The target is a bacterial metallopeptidase of the M67 family, or possibly one domain of it. Its binding site combines a hydrophobic patch, acidic side chains on helices, and loops that offer a tryptophan and backbone groups for hydrogen bonding.

Target sequence: MLIISKKILDDILAHSKETYPEECCGILVGRDEAGKRVVTESYRARNVSEGRKHDRYLIDEKKLIEVMKATRGLSVDVVGFYHSHPDYPSRPSGYDTETAAWPGYSYMIVSVAKEKVVSFQSWVMPDGANAFEEEPIDAAAQHDRNQEINIGRDESRPYGNS

Starting design, a 76-residue helical minibinder: QEVPKWKVLLFIQYVNAFLPGVPKKDRKKLREAKKKHGYKDLEKVFAETKKVVKRNKKLSKKAKELLKKIKEVLKQ

Predicted complex (target, then binder):
Amino acid sequence: MLIISKKILDDILAHSKETYPEECCGILVGRDEAGKRVVTESYRARNVSEGRKHDRYLIDEKKLIEVMKATRGLSVDVVGFYHSHPDYPSRPSGYDTETAAWPGYSYMIVSVAKEKVVSFQSWVMPDGANAFEEEPIDAAAQHDRNQEINIGRDESRPYGNS
Amino acid sequence: QEVPKWKVLLFIQYVNAFLPGVPKKDRKKLREAKKKHGYKDLEKVFAETKKVVKRNKKLSKKAKELLKKIKEVLKQ
């Protein structure tokens, strides 16, 4: 089960809409607790795929190394990745399966049609398997879903604050 | 004998960076090597990766740089 706050999920969904009709991608950081995977941070990454960015992605190596260094010695680690499917379902493609090399990571896929999120699902490849299995997402476990959001409605500065 | 997650991640990243230039038949061989040796022996997956680069001389200088980076990761 992938546990993700609404704040983090909304940023991922926003990223996927911003890059339409190209695939976006990013990195999920968190920890594994009693068979549950808790996402504590997400990082947008540049899609550096050489061509075919409408149905392929490659995470910028610099961002991946930066995130891995930032998590060294902490209680969190890279636990997964996300990317978007412009005009395609939120299911792994054959290319996704070919390039998702190793069991144990979560792969969140966001389906976007034009400027609208259609669906999102998470996937894990079991050890020794060559196919993804769906991982349930729990977005309702956010702890700050109270009236604090209403506090920030006065002269908020422009976008860019995460 | 488990391979550290950071080593697996960097290995995956570098192999995936040159896959777009690899013919389908050679991508299949890499996929088979990854499935067979997976987490247990990245050096055997690297051996197949080197064979793919050798068979495909049209692959860029970037592929050779990626092989060097993979070798450095595996030395850790």

All structures and binding outcomes here are computed from modelled interfaces, not measured.

At the start, the binder's first helix lays Leu9 and Leu10 against the target's Met68, and Val8 and Ile12 against its Trp102. Arg27 and Arg31, on the binder's second helix, form salt bridges with target Glu98. Every change is made to the working design, the best binder so far.

What happens with Leu19Phe, Arg27Tyr and Tyr39Met?

The design is a far poorer predicted binder. In the working design, Leu19 rests on target Thr99, Arg27 pairs with target Glu98, and the loop residue Tyr39 lies against target Trp102 and Pro103, hydrogen bonding to the latter's backbone. The variant cannot be placed reliably, so its contacts are unknown, but losing the charge and the tyrosine hydroxyl may contribute.

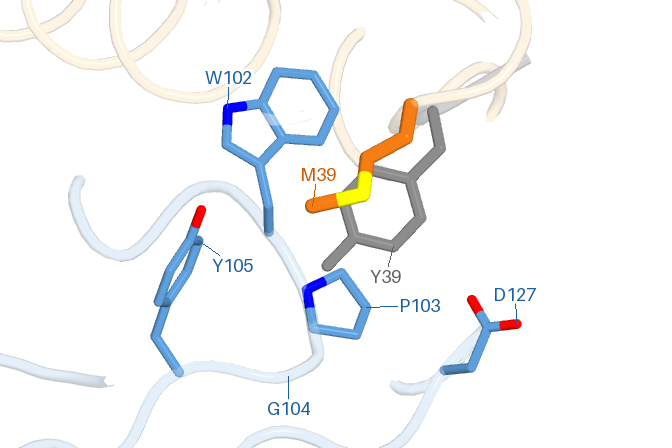
Tyr39Met, overlaid on the earlier pose near target Trp102 and Pro103, with the old side chain gray, the new one orange and target residues blue. Dashes in these pictures mark polar contacts in a single prediction; the text counts only contacts that most of the models share.

How do Leu10Arg, Gln13Asn and Tyr39Arg fare?

Predicted binding is about the same, and the working design stays. Arg10 keeps leucine's contact with target Met68 but loses Ile65, while Arg39 only grazes target Pro103. Asn13, like the longer glutamine, hydrogen bonds to the target's Ile59 backbone and touches its Leu64. The contacts do not explain why the lost packing costs so little.

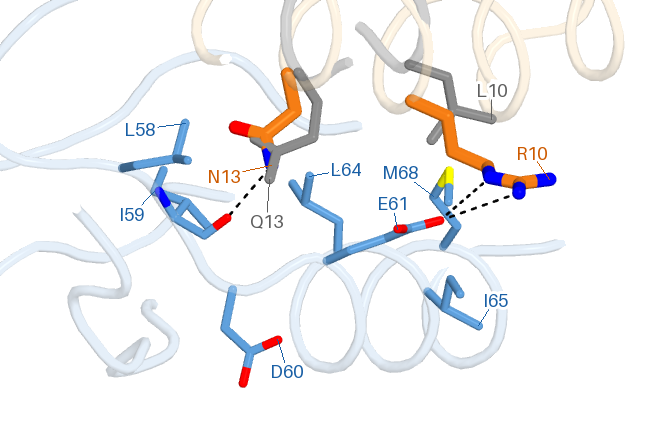
Gln13Asn and Leu10Arg beside target Ile59, Leu64, Ile65 and Met68.

What about Ile12Ala with Leu19Ala?

This design is predicted to bind more weakly. On the first helix, Ile12 covers target Ala101 and Trp102, and Leu19 meets target Thr99. No dependable arrangement emerges for the variant, though the small alanines may leave this surface underfilled.

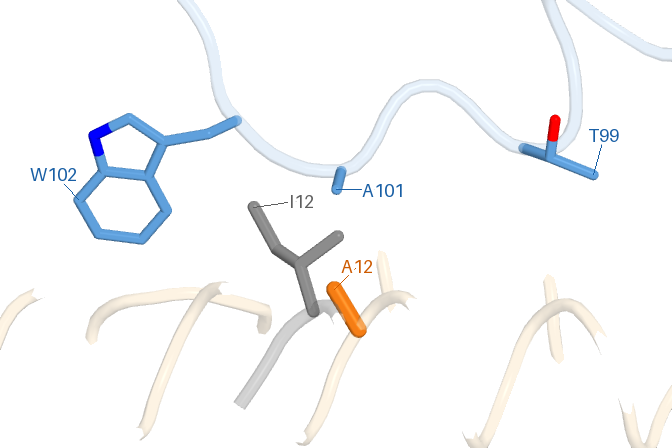
Ile12Ala near target Thr99, Ala101 and Trp102.

What do Leu10Phe, Asn16Thr and Pro20Gln do?

They bring a predicted loss. Leu10 sits on target Ile65 and Met68, Asn16 bonds to the target's Thr99 backbone, and Pro20 brushes target Arg56 and Tyr95. The new contacts are uncertain; a bulky ring might fit poorly at 10, or threonine might fall short of the backbone.

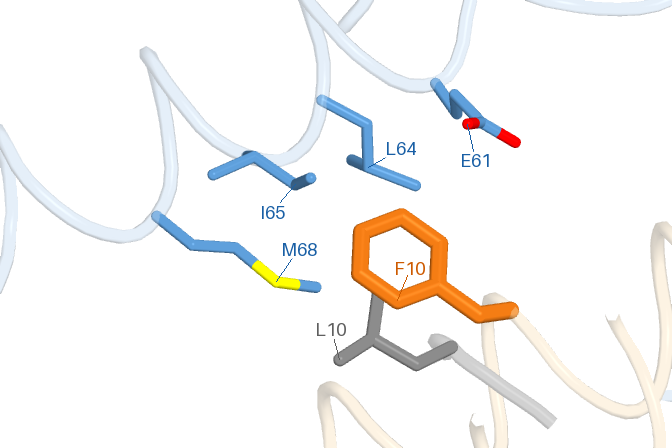
Leu10Phe near target Leu64, Ile65 and Met68.

And Leu10Val, Arg27His and Leu42Phe?

The result is a poorer predicted binder, with no trustworthy placement. Valine has less reach toward target Ile65 and Met68, and the mostly neutral histidine is unlikely to preserve the salt bridge to target Glu98. Leu42, on the third helix, has no steady target contact, so any effect there may be indirect.

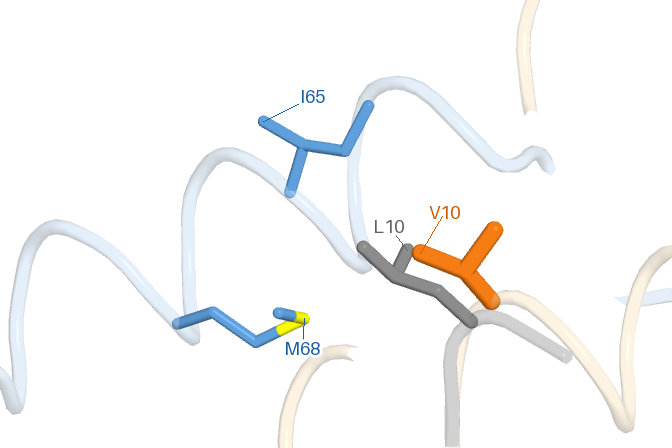
Leu10Val beside target Ile65 and Met68.

What follows from Gln13Leu, Lys35Tyr and Lys69Phe?

Binding is predicted to weaken. The variant's position is unresolved, but leucine's side chain cannot make Gln13's hydrogen bond to target Ile59, nor can phenylalanine replace the salt bridge from Lys69, on the binder's fourth helix, to target Glu61. Lys35 only skims target Asn130 in the working design.

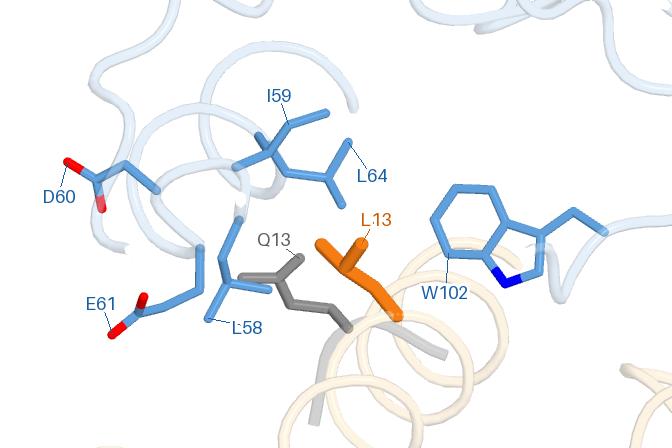
Gln13Leu near target Ile59, Glu61 and Leu64.

How does a design with Tyr14Pro, Pro20Val and Val45Pro compare?

It is a poorer predicted binder. Tyr14 leans on target Glu61 and hydrogen bonds to it, whereas Pro20 and Val45 make little or no contact. The new interface is unclear. Proline lacks a backbone amide hydrogen, so it may disturb the first and third helices.

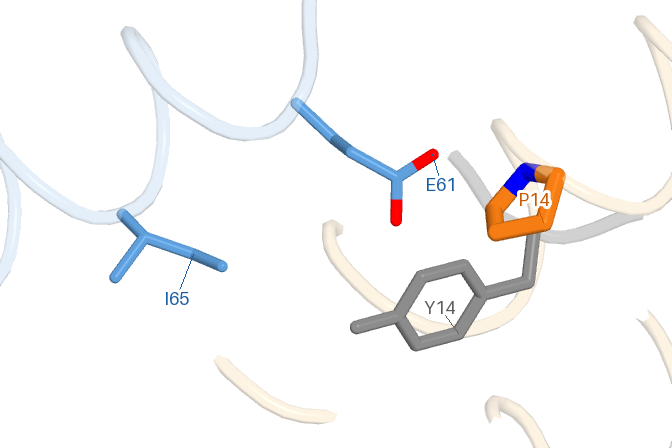
Tyr14Pro beside target Glu61 and Ile65.

What if the changes are Tyr14Ala and Leu42Ile?

There is again a predicted loss, without a reliable model of the complex. Alanine suits a helix but has neither the ring nor the hydroxyl that Tyr14 presents to target Glu61. That suggests the contact matters, although Leu42Ile could also alter the binder's own packing.

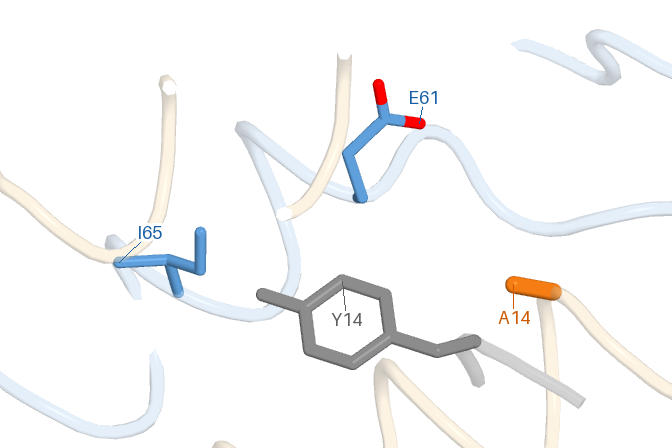
Tyr14Ala beside target Glu61 and Ile65.

What comes of Lys5Ala, Arg27Lys and Tyr39Phe?

The design is predicted to bind far more weakly. Lys5 lightly touches target Asp77 and Tyr105. Lysine at 27 keeps the charge facing target Glu98 but changes its geometry, and phenylalanine at 39 lacks the hydroxyl for bonding to target Pro103. With the new contacts unknown, the size of the loss is unexplained.

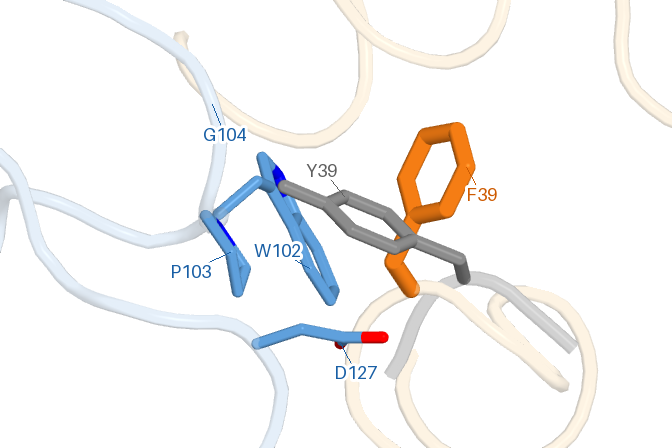
Tyr39Phe, overlaid on the earlier pose near target Trp102 and Pro103.

How about Tyr14Phe, Arg31Tyr and Leu42Pro?

The predicted loss is large. The changes remove the hydroxyl facing target Glu61 and a charge paired with target Glu98, and they put proline into the third helix. Any of these could be responsible, and the variant has no credible placement to tell them apart.

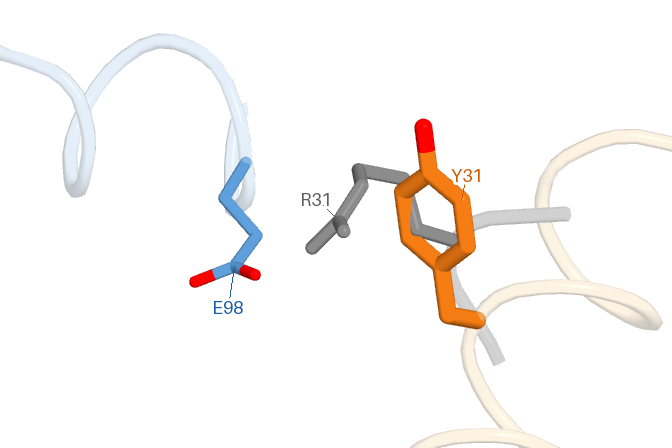
Arg31Tyr beside target Glu98.

What happens with Asn16Gln, Ala17Gly and Gly21Gln?

This is a far better predicted binder, and it becomes the working design. Where Asn16 bonds to the target's Thr99 backbone, the longer Gln16 reaches the backbone of target Tyr57 and nestles against Leu58, Thr99 and Ala100. Gly17, like alanine, just grazes target Leu58, and Gln21 gains a faint touch on target Glu50.

Elsewhere, binder Ile12 gains packing on target Phe81 and Tyr105, while binder Lys62 loses its salt bridge to target Glu50. Glutamine's reach at 16 is a plausible cause of the gain, but it is not tested alone.

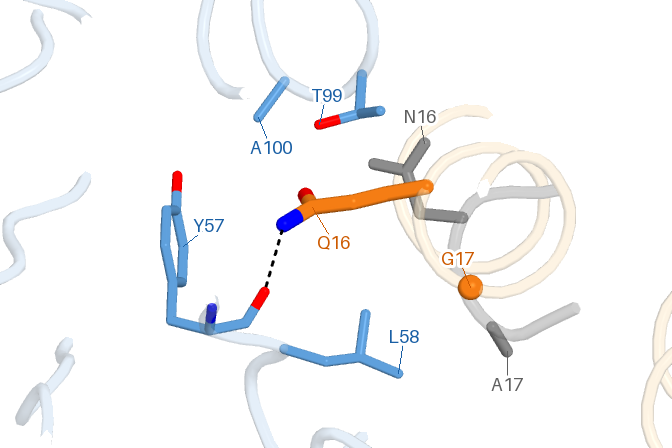
Asn16Gln and Ala17Gly near target Tyr57, Leu58, Thr99 and Ala100.

What do Gln13Asn and Pro20Gln do?

They give a predicted gain, and both are carried forward. Asn13 retains the bond to target Ile59 and the contact with Leu64. Pro20 simply rests on target Tyr95; Gln20 keeps that contact and adds hydrogen bonds with the target's Ser49, Arg56 and Tyr57 backbone. The bond to Arg56 uses the binder's own backbone. Pro20Gln appears earlier in a losing design, so its companions seem to matter.

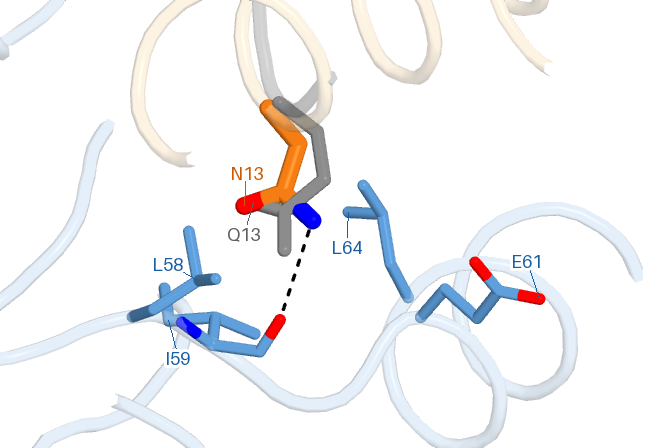
Gln13Asn near target Leu58, Ile59 and Leu64.

How do Ile12Ala, Lys34Arg and Tyr39Pro fare?

The design is predicted to bind more weakly and is set aside. Ala12 touches target Ala101 and Trp102 but loses isoleucine's reach to Phe81 and Tyr105. Pro39 gives up the bond to target Pro103 and scarcely meets Trp102. Arg34 trades lysine's bond to the target's Ala101 backbone for bonds to Thr99 and Ala100, which apparently cannot offset the thinner hydrophobic cover.

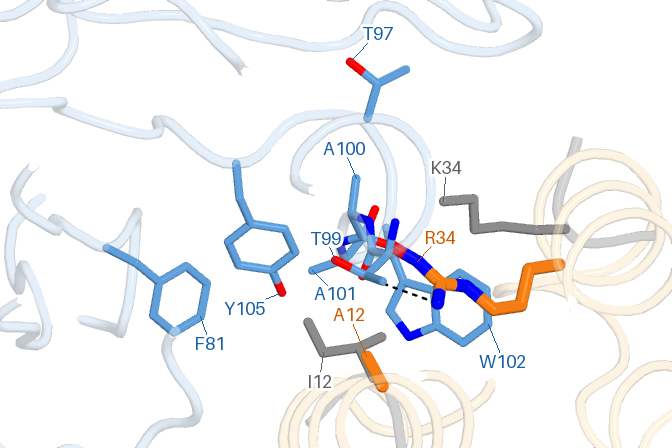
Lys34Arg and Ile12Ala among target Phe81, Thr99, Ala100, Ala101, Trp102 and Tyr105.

What about Leu19Ala, Lys34Val and Val45Ile?

This design is predicted to bind more tightly and becomes the working design. Ala19 still meets target Thr99. Val34 loses lysine's bond to target Ala101 but stays on Trp102, and Ile45 settles against that tryptophan, which Val45 hardly reaches. Binder Arg31 also gains contact with target Ala101 and a bond to the Ala129 backbone. A snugger nonpolar surround for the tryptophan may explain the gain.

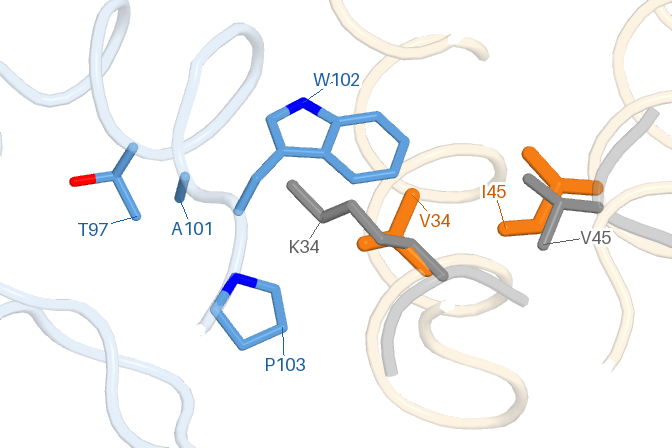
Lys34Val and Val45Ile near target Ala101, Trp102 and Pro103.

What follows from Gln16Asn, Gly17Ala and Gln20Pro?

A large predicted loss follows, so these returns to the starting residues are dropped. Asn16 bonds to target Thr99 instead of Tyr57, Pro20 makes no steady contact, and Ala17 presses on target Leu58. The binder shifts, and its Phe11 and Val15 leave target Trp102. This supports the idea that the glutamines, perhaps with room made by glycine, hold the first helix in position.

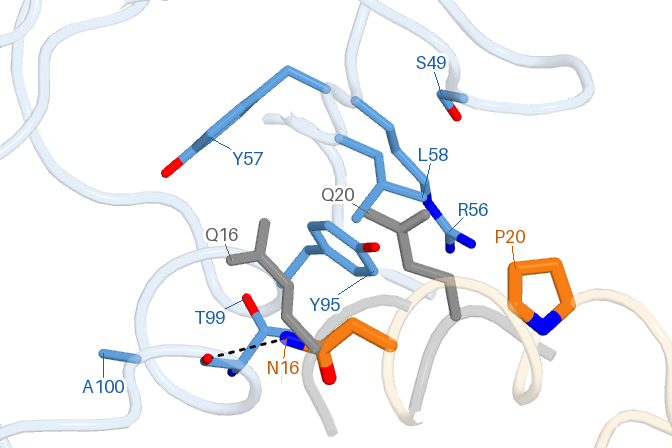
Gln16Asn and Gln20Pro near target Tyr57, Leu58, Tyr95 and Thr99.

And Asn13His with Lys35Val?

The design is a far poorer predicted binder and is not kept. His13 touches target Leu58, Ile59, Glu61 and Leu64 but lacks asparagine's backbone bond to Ile59. Val35 lies along the target's Gly128 to Asn130 without lysine's hydrogen bond to Asn130. Broader packing seems a poor substitute for these polar links.

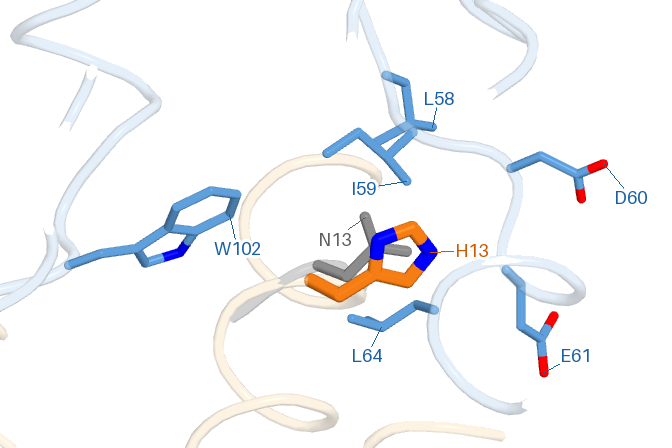
Asn13His among target Leu58, Ile59, Glu61 and Leu64.

Which design is best overall?

It carries Gln13Asn, Asn16Gln, Ala17Gly, Leu19Ala, Pro20Gln, Gly21Gln, Lys34Val and Val45Ile, and is a far better predicted binder than the start.

Its sequence: QEVPKWKVLLFINYVQGFAQQVPKKDRKKLREAVKKHGYKDLEKIFAETKKVVKRNKKLSKKAKELLKKIKEVLKQ

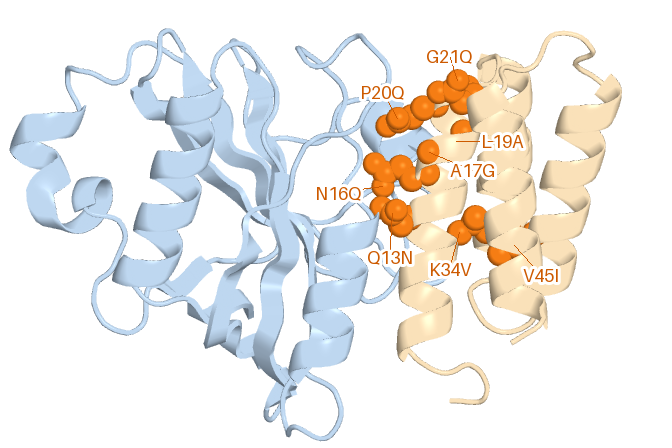
The final complex, with the target pale blue, the binder pale orange and side chains that differ from the start as orange spheres.

What does this target want from a binder?

The predictions favor a first helix that combines hydrophobic packing with hydrogen bonds to the target's backbone. Leucines at binder positions 9 and 10 cover the patch around target Met68, and isoleucine at 12 reaches target Phe81, Trp102 and Tyr105. Binder Phe11, Val15, Val34, Tyr39 and Ile45 surround that tryptophan. Amides supply the backbone bonds: asparagine or glutamine at 13 for target Ile59, and glutamines at 16 and 20 for target Tyr57. Small residues suffice at 17 and 19.

The predictions also favor keeping binder Tyr14 and Lys69 at target Glu61, Arg27 at target Glu98, and Lys35 at target Asn130. They disfavor designs that shrink position 12, drop the amide at 13, remove these polar partners or add prolines to helices. Because the changes come in groups, each preference for a single position remains an inference.